# Shaping a nanobody against a DUF2922 protein

A phenylalanine sits in a loop just past a helix of the target, a DUF2922 domain-containing protein from Bacillales. Its ring, the helix and the nearby strands and loops form the site for this nanobody. All structures here are models, and the effect of each swap on binding is calculated, not measured.

Target: MAKTLELNFMTETGKVSRLAIDNPKEPIDQAVVKQSMEQIIASNAFHSPNGNYTAVESARVIERNVTDYEIV

Starting nanobody: QVKLQESGGGLVQPGESLTLSCAVSVRDYSINILGWYRQAPGKQREMVASILSNGLRVYLDSVKGRFTVSRDNTKNTVKLQMNSLKPEDTAIYYCNANLRKSYGYENYWGQGTQVTVSS

In silico complex, binder last:
Amino acid sequence: MAKTLELNFMTETGKVSRLAIDNPKEPIDQAVVKQSMEQIIASNAFHSPNGNYTAVESARVIERNVTDYEIV
Amino acid sequence: QVKLQESGGGLVQPGESLTLSCAVSVRDYSINILGWYRQAPGKQREMVASILSNGLRVYLDSVKGRFTVSRDNTKNTVKLQMNSLKPEDTAIYYCNANLRKSYGYENYWGQGTQVTVSS
């Protein structure tokens, strides 16, 4: 039902830092995702405990599906 | 020429909500990114939620689904709706504006507003 687009970045310490986009626009346009991640890096606005973001690492879509069972 | 003024912080109990607001004043209106950062005692400042110039909204993984960032272009404000607050959300929250300059980008910060979630 709800989808999350996870954006993973390399940081100055070499560790990976993650940002999320809730309910991403569909269909997912890989070129727009890449361009947005590059903008995030170039802006130098996004800081993490591991330092500034230095490179794109990966992106993934996670879809959470829930089936509720009534147990009375 | 760049002014950021936060409001809306306070003391709440776990599970409650707060709305932070930031009035953004820039002369040339060259905003690249608007967003919110937080800093808890003894920790480094971290990005919580931001709006990119293409309208994309990005969130720290630990707040996704609970926090919503929005922008009102008519009032030039950015808001952070914080739902289902947890003690770990306790921090000073800073409004951030990233401005495009001829030589690159510059970050501007407000004074911060305290958010405290009691345990």
């Amino acid at each position: 039902m709800a989808k999350t687009l996870e954006l993973n970045f390399m940081t100055e310490t070499g560790k990976v830092s993650r940002l999320a986009i809730d309910n991403p626009k569909e269909p997912i346009d890989q070129a727009v995702v890449k361009q947005s991640m590059e903008q995030i890096i170039a802006s130098n606005a996004f800081h993490s405990p591991n330092g500034n973001y230095t490179a794109v690492e990966s992106a993934r879509v996670i879809e959470r599906n829930v089936t509720d069972y009534e147990i009375v | 020429q760049v002014k950021l003024q936060e409001s809306g912080g306070g003391l709440v109990q776990p599970g409650e909500s707060l709305t932070l607001s930031c009035a953004v004043s820039v002369r040339d209106y060259s905003i690249n990114i608007l967003g919110w950062y937080r800093q808890a005692p003894g920790k480094q400042r971290e990005m919580v939620a931001s709006i990119l110039s293409n309208g994309l909204r990005v969130y720290l993984d630990s707040v996704k689904g609970r926090f919503t960032v929005s922008r009102d272009n008519t009032k030039n404000t950015v808001k952070l709706q914080m739902n289902s607050l947890k003690p770990e959300d306790t921090a000073i929250y800073y409004c951030n504006a990233n401005l495009r300059k001829s030589y690159g980008y510059e970050n501007y910060w407000g004074q911060g507003t305290q958010v405290t979630v009691s345990s």

Residues are numbered sequentially along each chain, without an antibody numbering scheme. Initially, binder I33, M47, S50 and V58 surround that phenylalanine, target F46. CDR1 and CDR2 hydrogen-bond to the target helix at Q39 and S36, while CDR3 meets target A42 through A45. Each round modifies the parent, the best design so far.

## Round 1: N98H

N98H, in CDR3, makes predicted binding weaker. The asparagine hydrogen-bonds to the backbone of target S43 and rests against A45. With the bulkier histidine ring, the model finds no reliable placement for the binder. The starting design remains the parent.

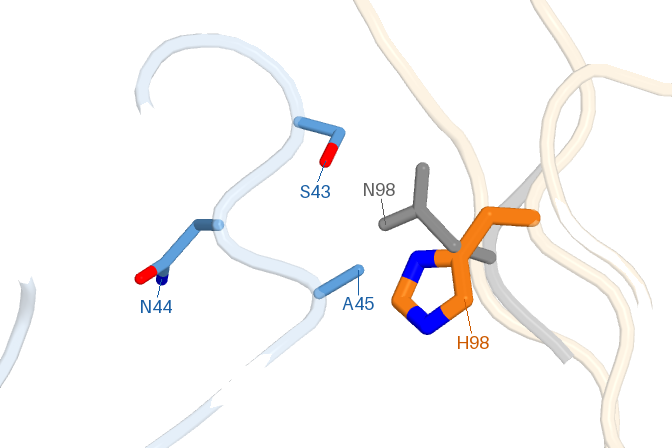
N98H near target S43, N44 and A45, with the old side chain gray, the new one orange and target residues blue. Throughout, dashed lines are the polar contacts of just the one model drawn; the discussion ignores those that don't recur across predictions.

## Round 2: I33L/L56W

With I33L in CDR1 and L56W in CDR2, predicted binding is stronger, and this becomes the parent. Binder L33 keeps the contact with target F46. Where L56 touched only target I21, W56 spreads across L5, I21, P24, K25, I28, V32, V33 and S36 and hydrogen-bonds to the K25 backbone.

The binder shifts, losing its hydrogen bonds from N32 and S53 to target Q39. A broad indole with an NH donor suits this largely nonpolar pocket and plausibly drives the gain, though the swaps arrive together.

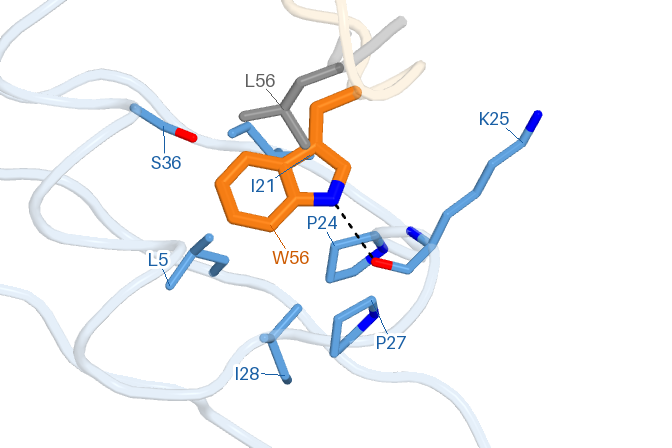
L56W among target L5, I21, P24, K25, P27, I28 and S36.

## Round 3: Y105M

The CDR3 swap Y105M scores level with the parent and is not kept. Methionine preserves the tyrosine's packing on target A42 and S43 and also reaches Q39. A flexible nonpolar chain apparently covers this end of the helix about as well as a ring.

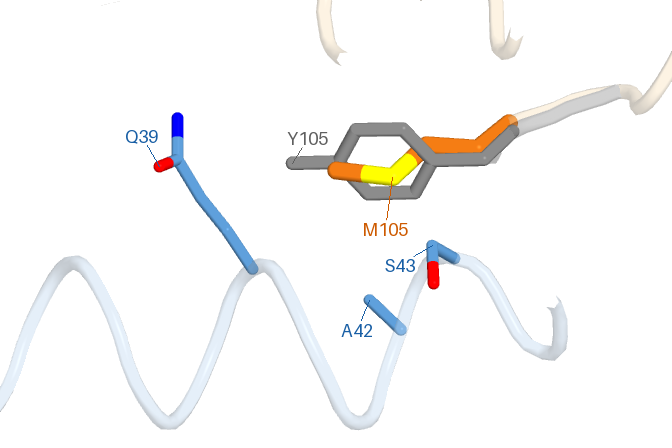
Y105M beside target Q39, A42 and S43.

## Round 4: N32P

Predicted binding is essentially unchanged by N32P in CDR1, so the parent stays. The asparagine only grazes target Q39 and S43, and proline grazes Q39, so little is at stake locally. Elsewhere, small gains in packing come with losses, including the hydrogen bond from binder N54 to target S36.

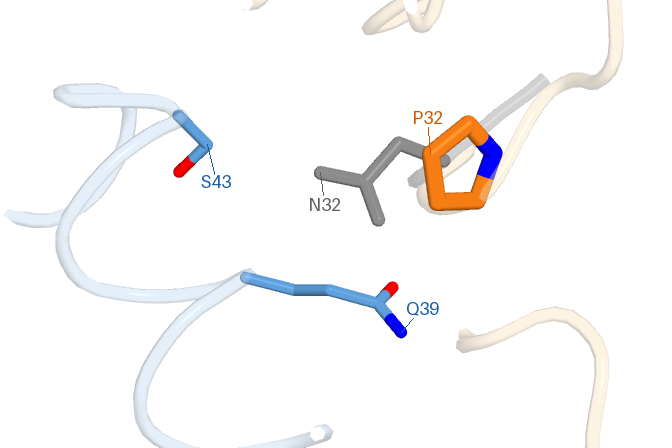
N32P next to target Q39 and S43.

## Round 5: N54Q/W56F/N107L

N54Q/W56F/N107L scores far below the parent and is dropped. No dependable complex emerges. Glutamine lengthens the CDR2 side chain that bonded to target S36, and phenylalanine lacks the indole NH that bonded to the K25 backbone. In CDR3, leucine cannot replace the hydrogen bonds from N107 to the target backbone at S43 and N44. Any of these could contribute.

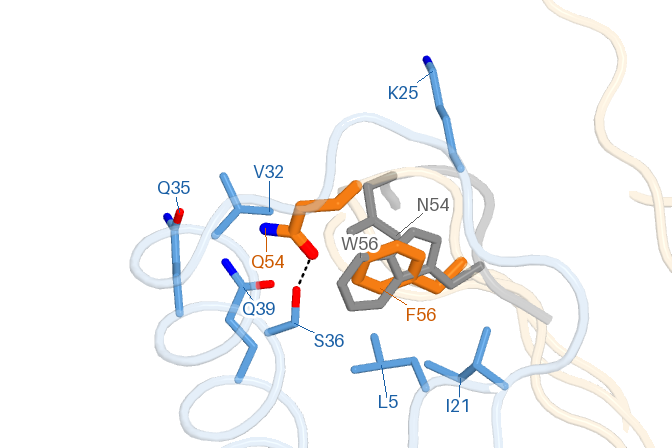
W56F and N54Q near target L5, I21, K25, V32, Q35, S36 and Q39.

## Round 6: N98H/Y105M

The pair N98H/Y105M is expected to be a weaker binder and is set aside. Binder H98 keeps the hydrogen bond to the target S43 backbone and adds packing on A45. However, M105 only brushes target A42, and binder N107 loses its packing on A45. Since Y105M alone was neutral, histidine appears to carry a cost in this setting.

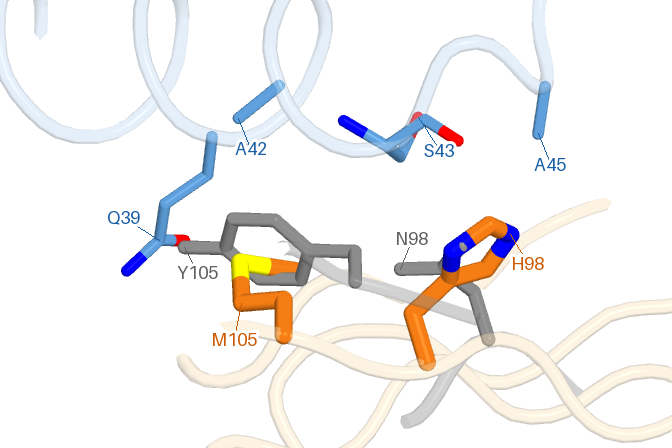
N98H and Y105M with target Q39, A42, S43 and A45.

## Round 7: N54D/Y105H

Predicted binding weakens with N54D/Y105H, and neither swap is kept. Binder D54 retains the hydrogen bond to target S36, touches V32 and bonds through backbone to K25. H105 packs on target A42 but no longer on S43. Reduced helix coverage, or the cost of partly burying a charge, may outweigh the added contacts.

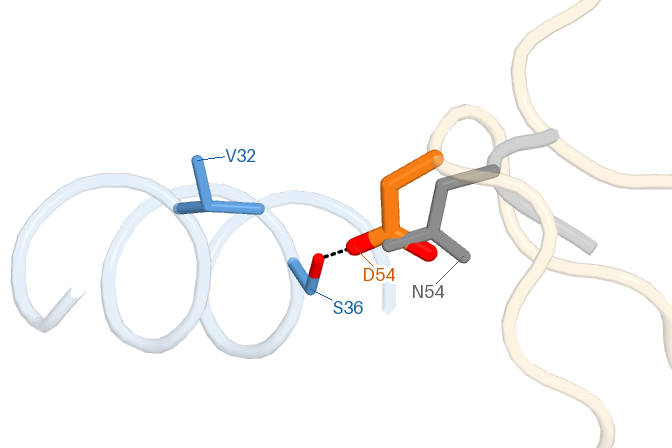
N54D beside target V32 and S36.

## Round 8: S53L/Y105L/N107D

S53L/Y105L/N107D scores below the parent, which stays. In CDR2, S53 had only a glancing contact with target Q39, and leucine makes no lasting one. L105 keeps target A42 but loses S43, while D107 gives up the bonds to the S43 and N44 backbone. Aspartate cannot donate hydrogen bonds to carbonyls as an amide can, a possible reason for the decline.

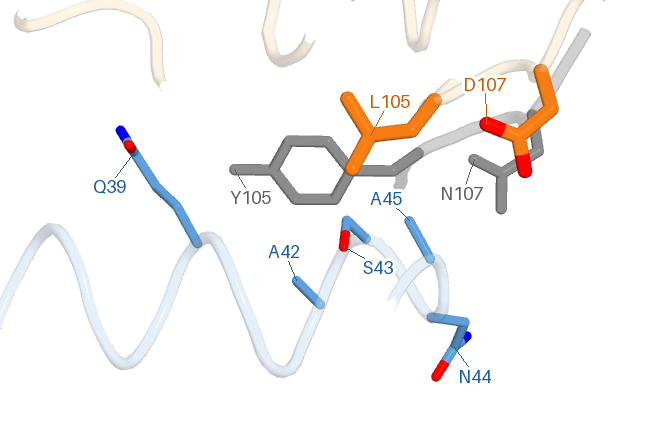
Y105L and N107D near target Q39, A42, S43, N44 and A45.

## Round 9: N32P/N98H/Y105M

Together, N32P/N98H/Y105M give stronger predicted binding and become the new parent. P32 lightly touches target Q39. H98 bonds to the target S43 backbone and packs on S43 and A45, and M105 covers both A42 and S43. Binder V58 also trades target I21 for F46.

Only proline separates this design from round 6, yet proline alone was neutral. Perhaps it stiffens CDR1 in a way that helps the new CDR3 side chains settle. A swap's value can depend on its company.

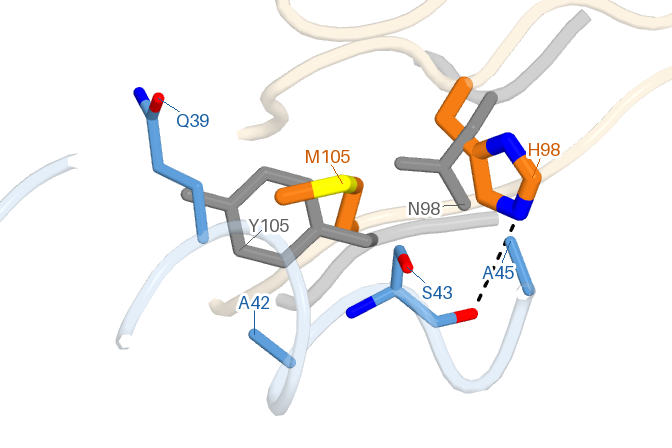
Y105M and N98H against target Q39, A42, S43 and A45.

## Round 10: P32A/N54K/W56T

P32A/N54K/W56T is expected to be a much weaker binder and is discarded. The model cannot place it with confidence. Threonine is too small to fill the tryptophan's pocket, lysine puts a positive charge where N54 skimmed target K25, V32 and S36, and alanine removes proline's constraint. Their separate effects are unresolved.

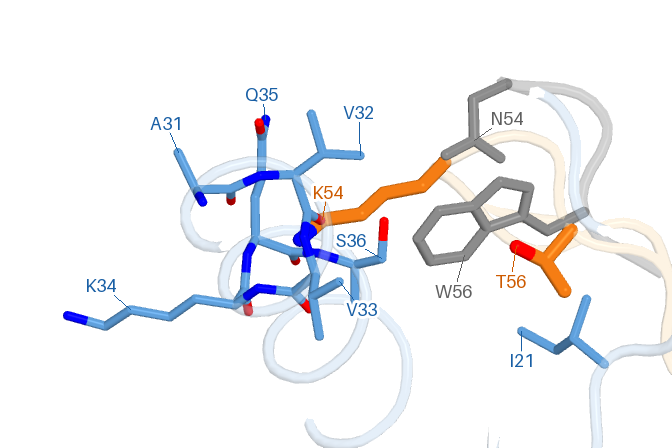
W56T and N54K, laid onto the parent's pose, near target I21, V32, V33, K34 and S36.

## Round 11: L33I/L52Y

Predicted binding is far weaker with L33I/L52Y, so the parent stands. Binder L33 and the CDR2 residue L52 had packed on target F46 and I40, respectively. The nanobody now docks differently, with I33 on target M10 and E57, and Y52 packing on target V56 and bonding to its backbone. Isoleucine at 33 fitted the original site in the starting design, so the large, polar-tipped tyrosine is the likelier cause.

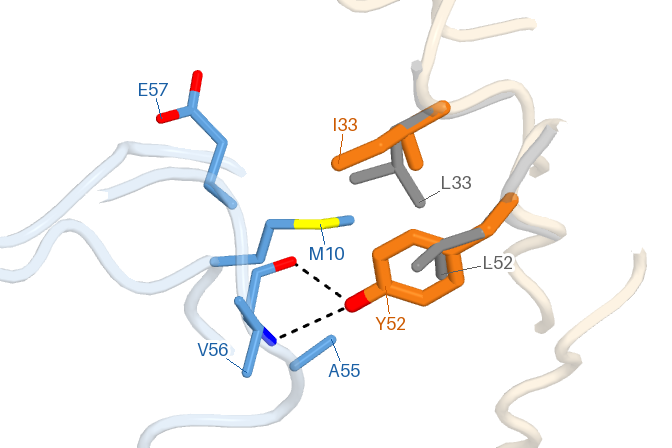
L33I and L52Y, with the old binder laid onto the new pose, near target M10, A55, V56 and E57.

## Round 12: L33F/L52F

L33F/L52F scores below the parent and is not adopted. Both rings broaden their contacts: F33 reaches target Q39, I40 and S43 as well as F46, and F52 adds F46 to I40. But binder H98 loses its hydrogen bond to the target S43 backbone. The extra bulk may crowd the helix and disturb that bond.

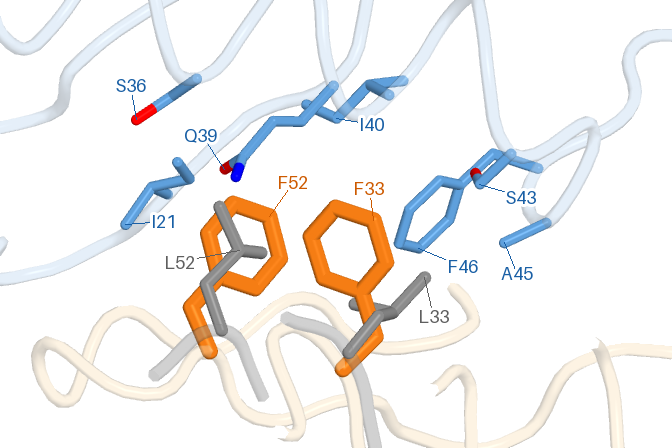
L33F and L52F among target I21, S36, Q39, I40, S43, A45 and F46.

## Round 13: N54S/W56Y

With N54S/W56Y, predicted binding is much weaker, and the parent is retained. The complex has no trustworthy arrangement. Serine shortens a side chain that was only lightly engaged. Tyrosine is aromatic and can donate a hydrogen bond, but its shape may not let it both fill the pocket and reach the target K25 backbone.

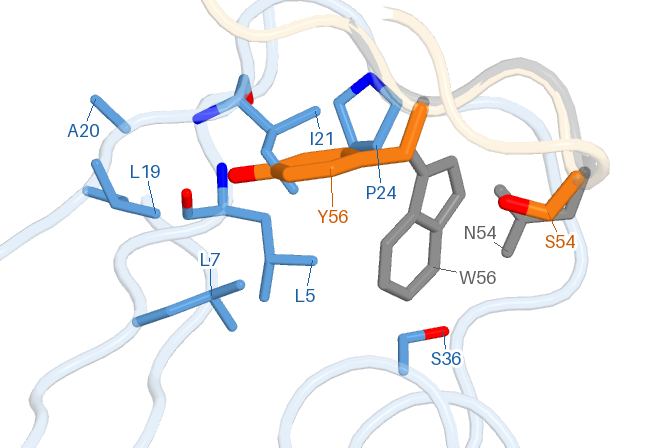
W56Y and N54S, laid onto the parent's pose, near target L5, L19, I21, P24 and S36.

## Round 14: S50I/L52I/R100M

S50I/L52I/R100M scores about even with the parent and is not carried forward. In CDR2, I50 still packs on target F46 and I52 on I40. In CDR3, R100 had just skimmed target Q39 and A42, and methionine makes no consistent contact. Aliphatic side chains of moderate size seem acceptable at 50 and 52.

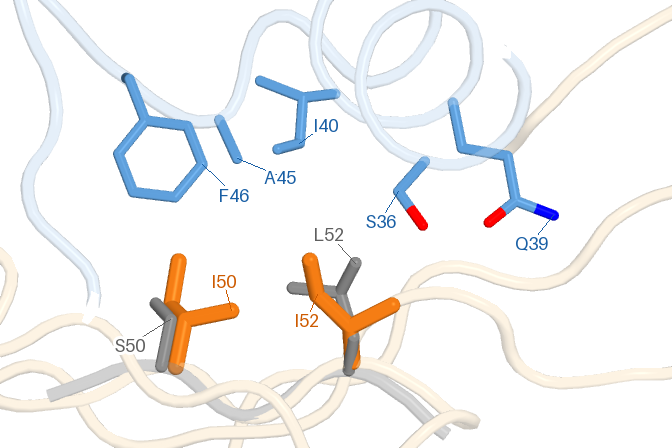
L52I and S50I near target S36, Q39, I40, A45 and F46.

## Round 15: P32L

P32L makes predicted binding far weaker and is rejected. Both side chains only brush target Q39, so contacts do not explain the drop. Loop shape or leucine's bulk may matter, consistent with the help proline gave in round 9.

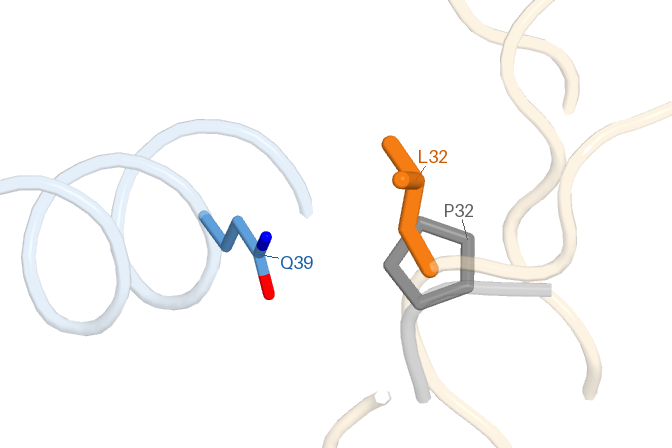
P32L next to target Q39.

## Round 16: R57Y

The CDR2 swap R57Y scores above the parent and replaces it. Arginine placed a positive charge near target K25. Tyrosine removes that pairing and hydrogen-bonds to the target D22 backbone. Relief of repulsion and the new bond probably outweigh the lost hydrogen bond between framework Y37 and the target A45 backbone.

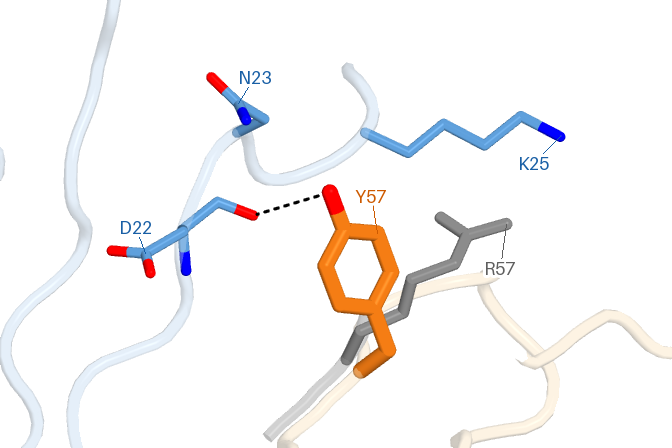
R57Y beside target D22, N23 and K25.

## Round 17: W56L

W56L is expected to be a far weaker binder, and tryptophan stays. Restoring the original leucine leaves no convincing model of the complex. It can neither span the pocket from target L5 to S36 nor hydrogen-bond through its side chain to K25. This single swap isolates how much the parent depends on W56.

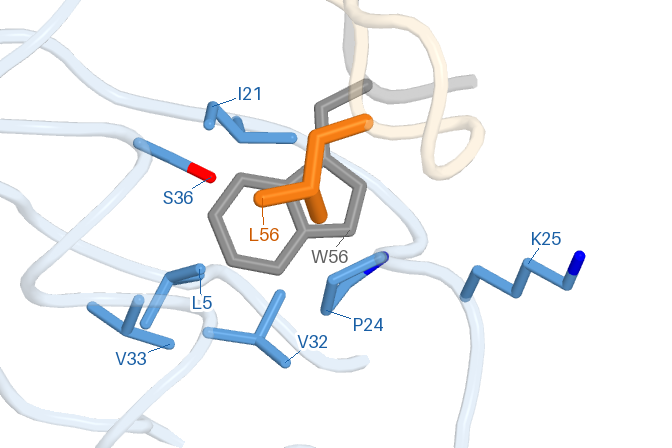
W56L among target L5, I21, P24, K25, V32, V33 and S36.

## Round 18: H98Q

Predicted binding is much weaker after H98Q, so histidine is kept. Glutamine still packs on target S43 and A45 but loses the hydrogen bond to the S43 backbone. Asparagine and histidine can both make that bond, which suggests that the donor's exact position matters.

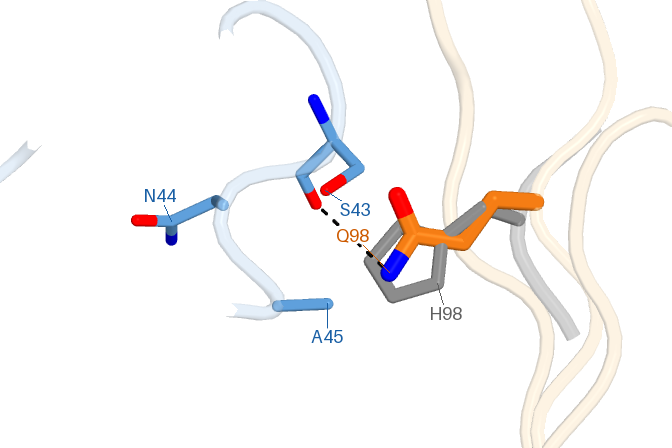
H98Q near target S43, N44 and A45.

## What this target wants

The best design comes from round 16 and carries N32P/I33L/L56W/R57Y/N98H/Y105M. It scores far above the start, and its interface is modelled with confidence.

Final nanobody: QVKLQESGGGLVQPGESLTLSCAVSVRDYSIPLLGWYRQAPGKQREMVASILSNGWYVYLDSVKGRFTVSRDNTKNTVKLQMNSLKPEDTAIYYCNAHLRKSYGMENYWGQGTQVTVSS

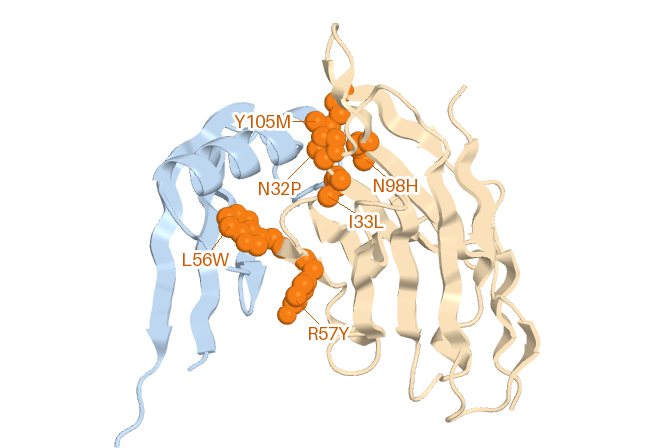
The final complex, with the target pale blue, the binder pale orange and side chains that differ from the start as orange spheres.

The predictions favor tryptophan at binder 56, filling the pocket lined by target L5, I21, P24, V32 and V33 and bonding to the K25 backbone. Beside it, they favor a neutral tyrosine at 57, reaching the target D22 backbone, and they retain N54, which bonds to S36.

Around target I40 and F46, moderate aliphatic side chains suit binder 33 and 52, supported by M47, S50 and V58. At the helix end, the models prefer H98 bonded to the target S43 backbone and M105 across A42 and S43, but only together with P32.

The predictions argue against shrinking W56, placing a positive charge near target K25, putting rings at both 33 and 52, or using leucine at 32 or glutamine at 98. Extra contacts alone do not ensure stronger predicted binding, especially when they cost a well-placed backbone hydrogen bond.